Substitutions in a nanobody against a Roseibium SH3 domain-containing protein

The target, an SH3 domain-containing protein from Roseibium (possibly a single domain of it): MIWSFSKRFGVGIGMAAIAALPLHAQLLTVPVMEHATEDWDTCGQGQVYGLKSDGDGFLAVRTGPGSQFDKIDEVYNNDKVFLFDQHGDWFGVLYGVQEIDCGPINGSKPAVRPGAKAGWVHRDWVRVIAG

The starting binder, a nanobody of 117 residues: DVQLVESGGGVVQPGGSLRLSCVASGYDLYFLPFGWYRQAPGKEREKVAHISLNGSTNYADSAKGRFTISRDESKNTVYLQMNSLRPEDTAAYYCRAYNFLRGESYWGQGTLVTVSS

Backbone model:
């Protein structure tokens, strides 16, 4: 059994073998996928923006690409998100860290990075940072 | 529904220069990584240059020091400046964009470059 303890505001669940560090505590209904490619970037950098002070003041992070999926977290103006996936008007992102390796991978798989959380956010409140 | 259109090919003498352009249209694309590829008659298509989302560039050994990839975000256009051209640079040149958010590639139809003495 792998024991998982989220130290960054979540709870992890482990399987089968005892290990020191956890998987992401919040299971997604739709995983955020990292798409395989030869030598291209697998992610891009985005920034949350445009949330109005007279609204909710946050961007919901959800378990899947749609408002019908459960909200599991919140992000705010100027928060950094890393864009890996897209379904319709929703970005699949990793977040909660300052840097992520976007290097190429073998085979498409769920996106996982140390210390990062994953979820789905509406694209209207995220701008892509070109570098 | 996504189109990449190359232009700027032509016939030049050895040592000459050309600038290729690749214009993206027909979609609401974000700023994507781009590459240039080429295929000479009877040869496999090969990568020439790549520009990442963050602006980092990579070149095939045959292109280093002679070719420069760049982009103009305001025009949704990627360029390949080719200097010191050689007969072995003769090929059809293709632009490629990669949509990492969906795992999809888009290819142009190509522009012909002929370097002849």
């Amino acid at each position: 059994m792998i024991w998982s303890f989220s130290k960054r505001f979540g709870v992890g669940i482990g399987m089968a073998a005892i290990a020191a560090l956890p998987l992401h505590a919040q299971l997604l209904t739709v995983p955020v996928m990292e798409h395989a490619t030869e030598d291209w970037d697998t992610c891009g950098q985005g920034q949350v923006y445009g949330l109005k002070s007279d609204g909710d003041g946050f961007l919901a992070v959800r378990t899947g690409p749609g408002s019908q999926f459960d909200k599991i977290d919140e992000v705010y103006n100027n928060d950094k998100v890393f864009l890996f996936d897209q379904h319709g008007d929703w970005f699949g992102v990793l977040y909660g860290v300052q840097e992520i390796d976007c290097g190429p991978i073998n085979g498409s798989k769920p996106a996982v990075r140390p210390g990062a959380k994953a979820g789905w956010v509406h694209r209207d409140w995220v701008r892509v940072i070109a570098g | 529904d996504v189109q990449l259109v190359e232009s700027g090919g032509g016939v030049v003498q050895p040592g000459g220069s050309l600038r290729l352009s690749c214009v993206a249209s027909g979609y609401d694309l974000y700023f994507l990584p781009f590459g240039w590829y080429r295929q000479a008659p009877g040869k496999e298509r090969e990568k020439v240059a790549h520009i990442s989302l963050n602006g980092s560039t990579n070149y095939a050994d045959s292109a280093k020091g002679r070719f420069t990839i760049s982009r103009d975000e305001s025009k949704n256009t990627v360029y390949l400046q080719m200097n010191s051209l050689r007969p072995e640079d003769t090929a059809a040149y293709y632009c490629r964009a990669y949509n990492f958010l969906r795992g999809e590639s888009y290819w142009g139809q190509g522009t012909l470059v002929t370097v002849s003495s």

The site on the target comprised a mostly looped stretch from His35 to Gly44, strand residues Leu83 to Gln86 and Phe91, and Arg123 and Val128 to Gly131 near the C terminus. It offered exposed hydrophobic surface, including Trp40, which lies between the acidic Asp39 and Asp41. Numbering is sequential along each chain, with no antibody scheme applied.

The structures and binding effects described here, however plausible, were all computed and never measured. Each design was made from, and compared with, the best one so far, called the parent. Substitutions always refer to the binder.

Design 1. With Leu101Phe and Gly103Arg, both in CDR3, predicted affinity sank far below the parent's. Leu101 had nestled against target Leu83, Phe84, Asp85, Gln86 and Phe91, its backbone hydrogen-bonded to His35 and Gln86, while Gly103 only grazed His35. The variant could not be placed reliably on the target. Either larger side chain might have crowded the loop.

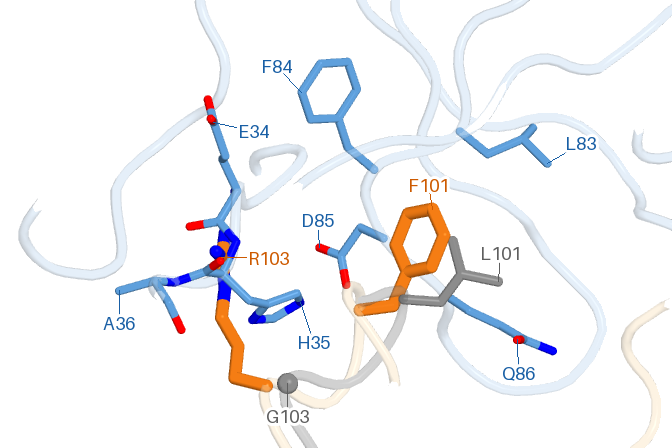
Leu101Phe and Gly103Arg overlaid on the parent's pose, with old side chains in gray, new ones in orange and target residues, including His35 and Leu83 to Gln86, in blue. In every panel, a dashed line is a polar contact in that particular model; the text goes by what most predictions agree on, which may be fewer bonds.

Design 2. The computed binding call for Pro33Asn in CDR1 with Ser52Lys in CDR2 was a gain. Asn33 lay against target Trp40, as the proline had. Ser52 had scarcely reached target Asp41, but the longer, positively charged lysine formed a salt bridge with it. Binder His50 also gained a hydrogen bond to Asp39. The charge pairing was a plausible cause, though neither substitution was tested alone. Both were carried forward.

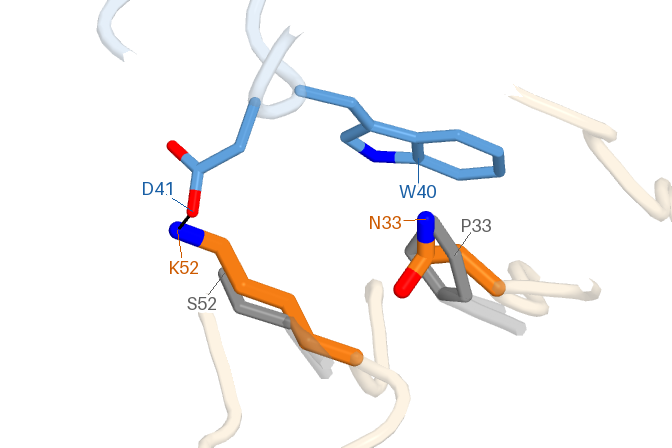
Pro33Asn and Ser52Lys beside target Trp40 and Asp41.

Design 3. When CDR3 underwent Phe100Asp and Leu101Phe, the complex was predicted to form far less readily. Phe100 had covered target Thr42, Cys43, Gly44 and Leu83, next to the surface held by Leu101. No dependable binding geometry emerged. A carboxylate would be costly to bury on that uncharged patch, but the ring at 101 may also have contributed.

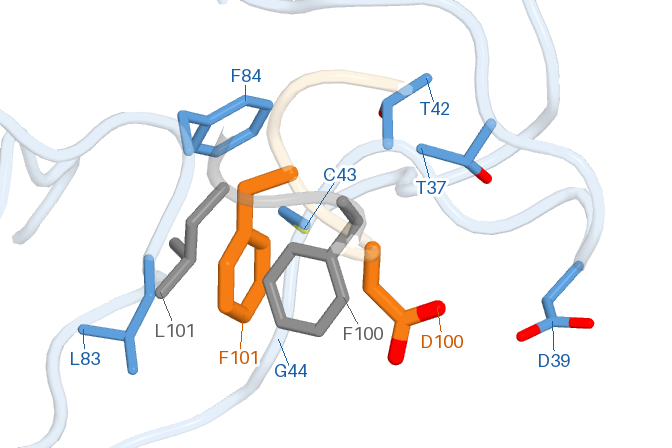
Phe100Asp and Leu101Phe with target Thr42 to Gly44, Leu83 and Phe84.

Design 4. In the Leu101Met variant, modelled recognition of the target was intact, at about the parent's level. Methionine reproduced leucine's packing on target Leu83 to Gln86 and Phe91, and the backbone hydrogen bonds survived. A flexible, nonpolar side chain of similar volume apparently served equally well. The parent was kept.

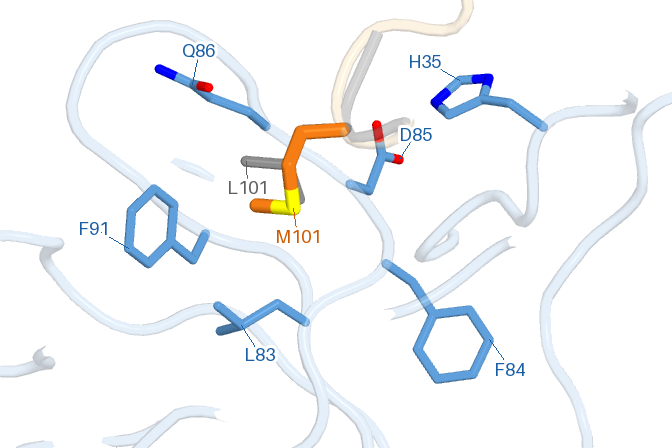
Leu101Met among target His35, Leu83 to Gln86 and Phe91.

Design 5. Set against the parent, His50Asp in CDR2 with Leu101Tyr was predicted to bind far more weakly. His50 had rested on target Trp40 and hydrogen-bonded to both it and Asp39. The variant had no trustworthy pose. Aspartate may have been repelled by Asp39, and tyrosine may have been too bulky for leucine's place.

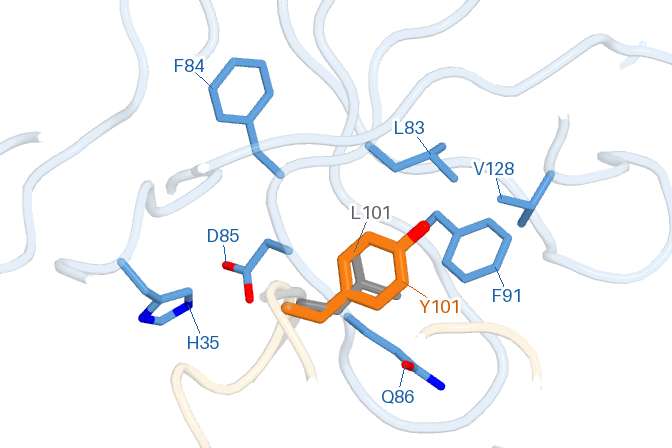
Leu101Tyr with target His35, Leu83 to Gln86, Phe91 and Val128.

Design 6. The predicted affinity of the Phe34Tyr variant stayed about level with the parent's. This CDR1 residue only brushed target Trp40, with or without the hydroxyl, which found no partner on the target. The substitution was not retained.

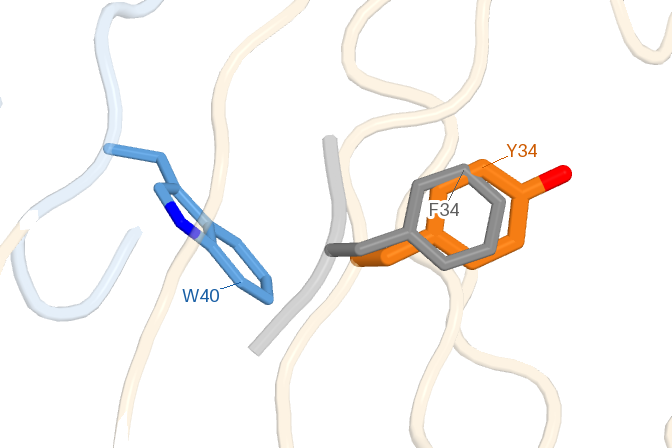
Phe34Tyr near target Trp40.

Design 7. For Asn54Met in CDR2 with Leu101Arg, the computed call was a large loss. Asn54 had leaned on the target's terminal Gly131, and the variant's position on the target was too uncertain to assign new contacts. Arginine would bring a long, charged side chain to the partly hydrophobic surface that leucine had covered. That was a likely penalty, although the methionine could not be cleared.

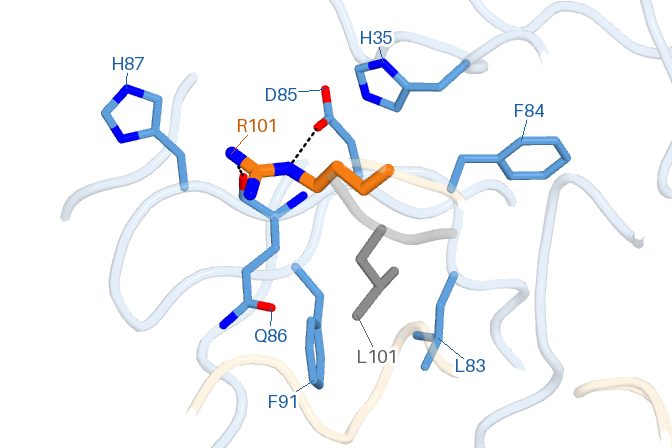
Leu101Arg with target His35, Leu83 to His87 and Phe91.

Design 8. Given His50Tyr and Leu101Ile, the binder was expected to form its complex less readily. Isoleucine kept leucine's packing partners and backbone hydrogen bonds. Tyr50 still lay on target Trp40 but lacked histidine's hydrogen bonds to Asp39 and Trp40. Binder Asn54 also lost touch with Gly131, and Phe100 with Thr42. The missing polar contacts could explain the decline, as could a subtle misfit of the β-branched isoleucine.

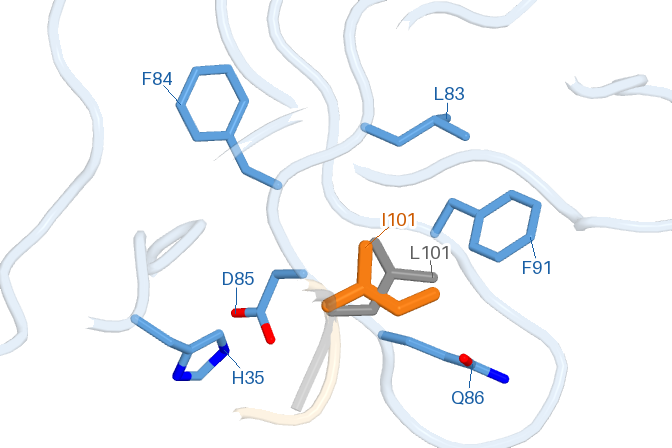
Leu101Ile beside target His35, Leu83 to Gln86 and Phe91.

Design 9. With Arg102Lys in CDR3, predicted recognition was essentially unchanged. Both side chains were positively charged and made only glancing contact with target His35 and Gln86, so little seemed to depend on the choice between them. Arginine stayed.

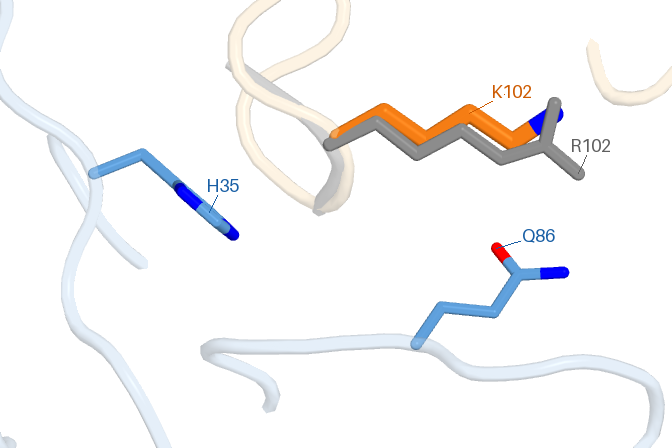
Arg102Lys near target His35 and Gln86.

Design 10. Phe34Trp and the parent were roughly equivalent in computed binding. The larger ring skimmed target Trp40 just as phenylalanine had. Extra aromatic area presumably offered little at a position so marginal to the interface, and the parent stood.

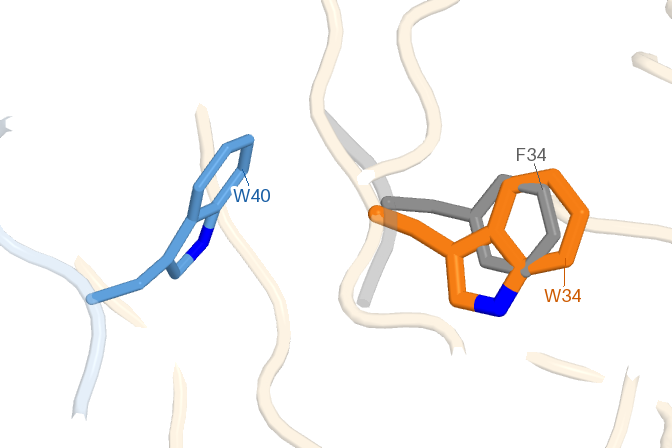
Phe34Trp near target Trp40.

Design 11. The variant carrying Leu101Gln and Gly103Tyr fell far below the parent in predicted affinity. No convincing arrangement replaced the one in which Leu101 lay along the target strand and Gly103 grazed His35. Glutamine is close to methionine in length, so its polarity was a more likely problem than its reach. Replacing glycine with a large ring might equally have distorted CDR3.

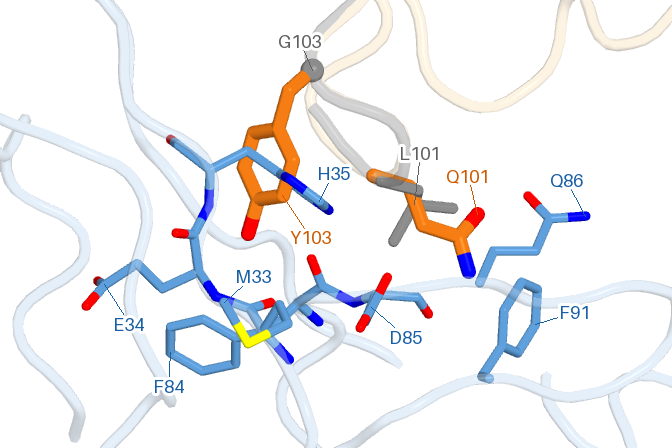
Leu101Gln and Gly103Tyr overlaid on the parent's pose, with target Met33 to His35, Phe84 to Gln86 and Phe91.

Design 12. The modelled binding call for Leu53Ile in CDR2 was a gain. Leu53 had no consistent target contact in the parent, whereas isoleucine lightly touched Val128, Ile129 and Gly131. Target Asp39 changed partners, giving up binder Lys47 and His50 for a hydrogen bond from Tyr37 and a salt bridge with Arg96. Gly131 passed from binder Asn54 to Phe100. Since isoleucine's own contacts were faint, the benefit may have come from this wider resettling. This design became the parent.

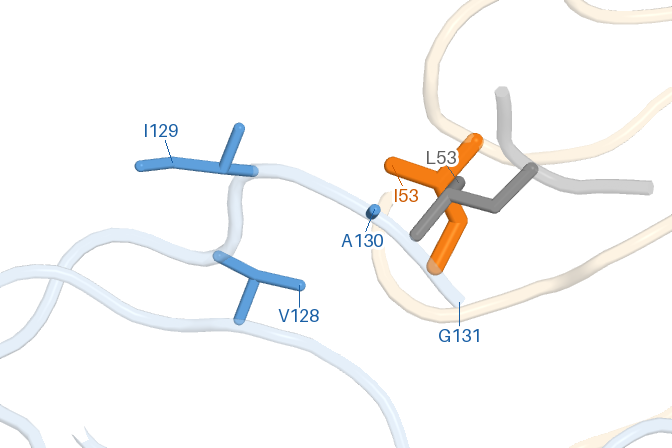
Leu53Ile beside target Val128 to Gly131.

Design 13. After Phe34Tyr and Lys52Phe, the complex was predicted to form less readily. Tyr34 remained at the fringe of target Trp40. Phe52 packed against Trp40, but the salt bridge to Asp41 was gone, as was binder Phe100's contact with Thr42. Because Phe34Tyr alone had been neutral in an earlier parent, losing the lysine was the likelier cause. Added ring packing apparently did not make up for the charge pair.

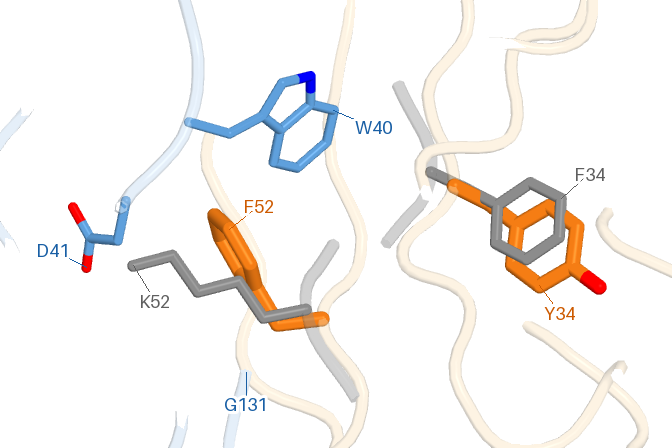
Phe34Tyr and Lys52Phe with target Trp40, Asp41 and Gly131.

Design 14. In the Phe100Ser variant, computed recognition was far poorer. The ring had spanned target Thr42, Cys43, Gly44, Leu83 and Gly131, while the small serine merely brushed His35, Asp41, Thr42 and Phe84. Asp39 returned from binder Tyr37 and Arg96 to Lys47 and His50. Binder Tyr98 gained a hydrogen bond to the Ala36 backbone, and Asn54 left Ala130. This single substitution suggested that burying a large hydrophobic group at 100 was central to the interface.

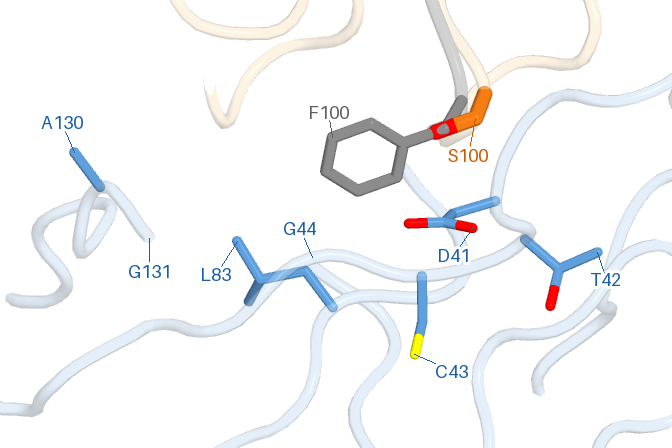
Phe100Ser with target Asp41 to Gly44, Leu83, Ala130 and Gly131.

Design 15. Compared with the parent, Phe31Leu in CDR1 gave stronger predicted binding. Phenylalanine had pressed on target Phe91, Arg123 and Val128, and leucine kept only Val128. The contacts did not explain the improvement, though a smaller side chain may have eased crowding near Arg123. The substitution was carried forward.

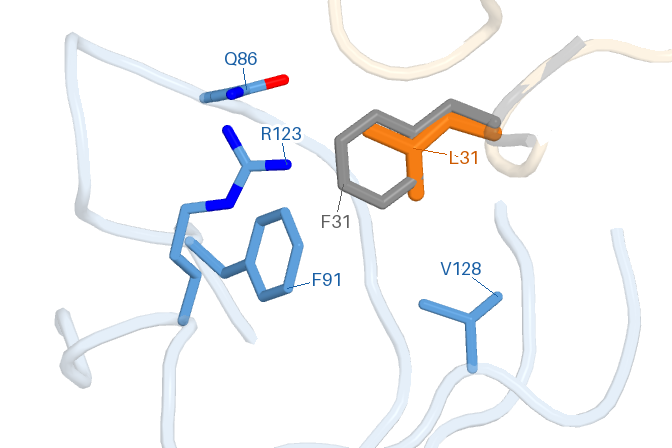
Phe31Leu with target Gln86, Phe91, Arg123 and Val128.

Design 16. With Asn33Leu and Phe34Tyr, predicted affinity dropped below the parent's. Leu33 packed on target Trp40 as asparagine had, and Tyr34 stayed peripheral. Binder Lys47 regained its salt bridge to Asp39 and Tyr98 met Thr37, so the contacts gave no clear reason for the loss. The earlier neutrality of Phe34Tyr pointed tentatively to Leu33, which may have fitted this spot less well.

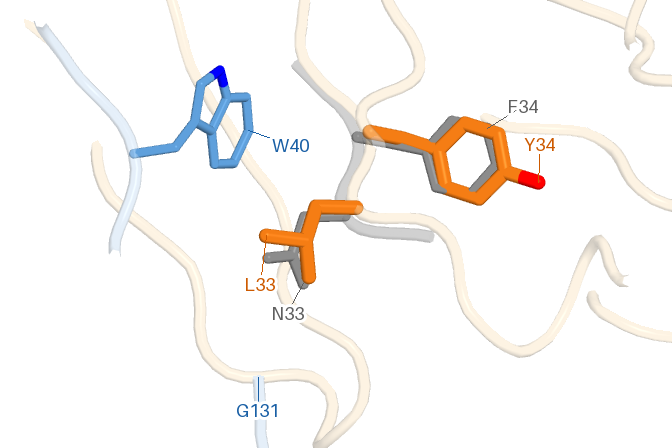
Asn33Leu and Phe34Tyr with target Trp40 and Gly131.

The best design overall was design 15, which combined Phe31Leu, Pro33Asn, Ser52Lys and Leu53Ile. It was predicted to bind far better than the starting nanobody, with a confidently modelled interface.

Its sequence was: DVQLVESGGGVVQPGGSLRLSCVASGYDLYLLNFGWYRQAPGKEREKVAHIKINGSTNYADSAKGRFTISRDESKNTVYLQMNSLRPEDTAAYYCRAYNFLRGESYWGQGTLVTVSS

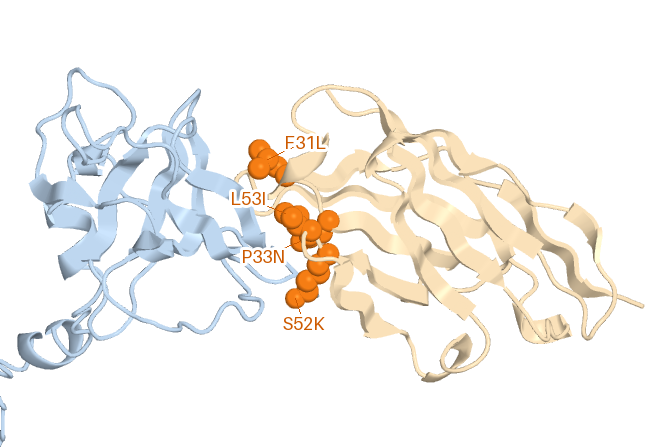
The whole final complex, with the target in pale blue, the binder in pale orange and side chains that differ from the start as orange spheres.

Taken together, the predictions favored a hydrophobic CDR3 anchor. Position 100 called for a large nonpolar side chain such as phenylalanine, covering target Thr42 to Gly44 and Leu83. Position 101 suited leucine or methionine, laid along Leu83 to Gln86 and Phe91 with its backbone hydrogen-bonded to His35 and Gln86.

Around target Trp40, the favored arrangement was packing by binder Asn33, His50, Arg96 and Tyr98, with partners for the flanking acids: Lys52 for Asp41, and Arg96 and Tyr37 for Asp39. Near the target's C terminus, aliphatic side chains were preferred, with Leu31 on Val128 and Ile53 on Val128, Ala130 and Gly131. In the final model, binder Asn54 also rested on Ala130, while Asp28 formed a salt bridge and Tyr30 a hydrogen bond with Arg123.

The predictions argued most directly against shrinking Phe100 to a small polar residue. They also disfavored aromatic, charged or polar residues at 101, aspartate at 100, replacing His50, Lys52 or Gly103, and leucine at 33, although all of these were seen only in paired substitutions. Conservative exchanges at the peripheral positions 34 and 102, made alone, offered no predicted benefit.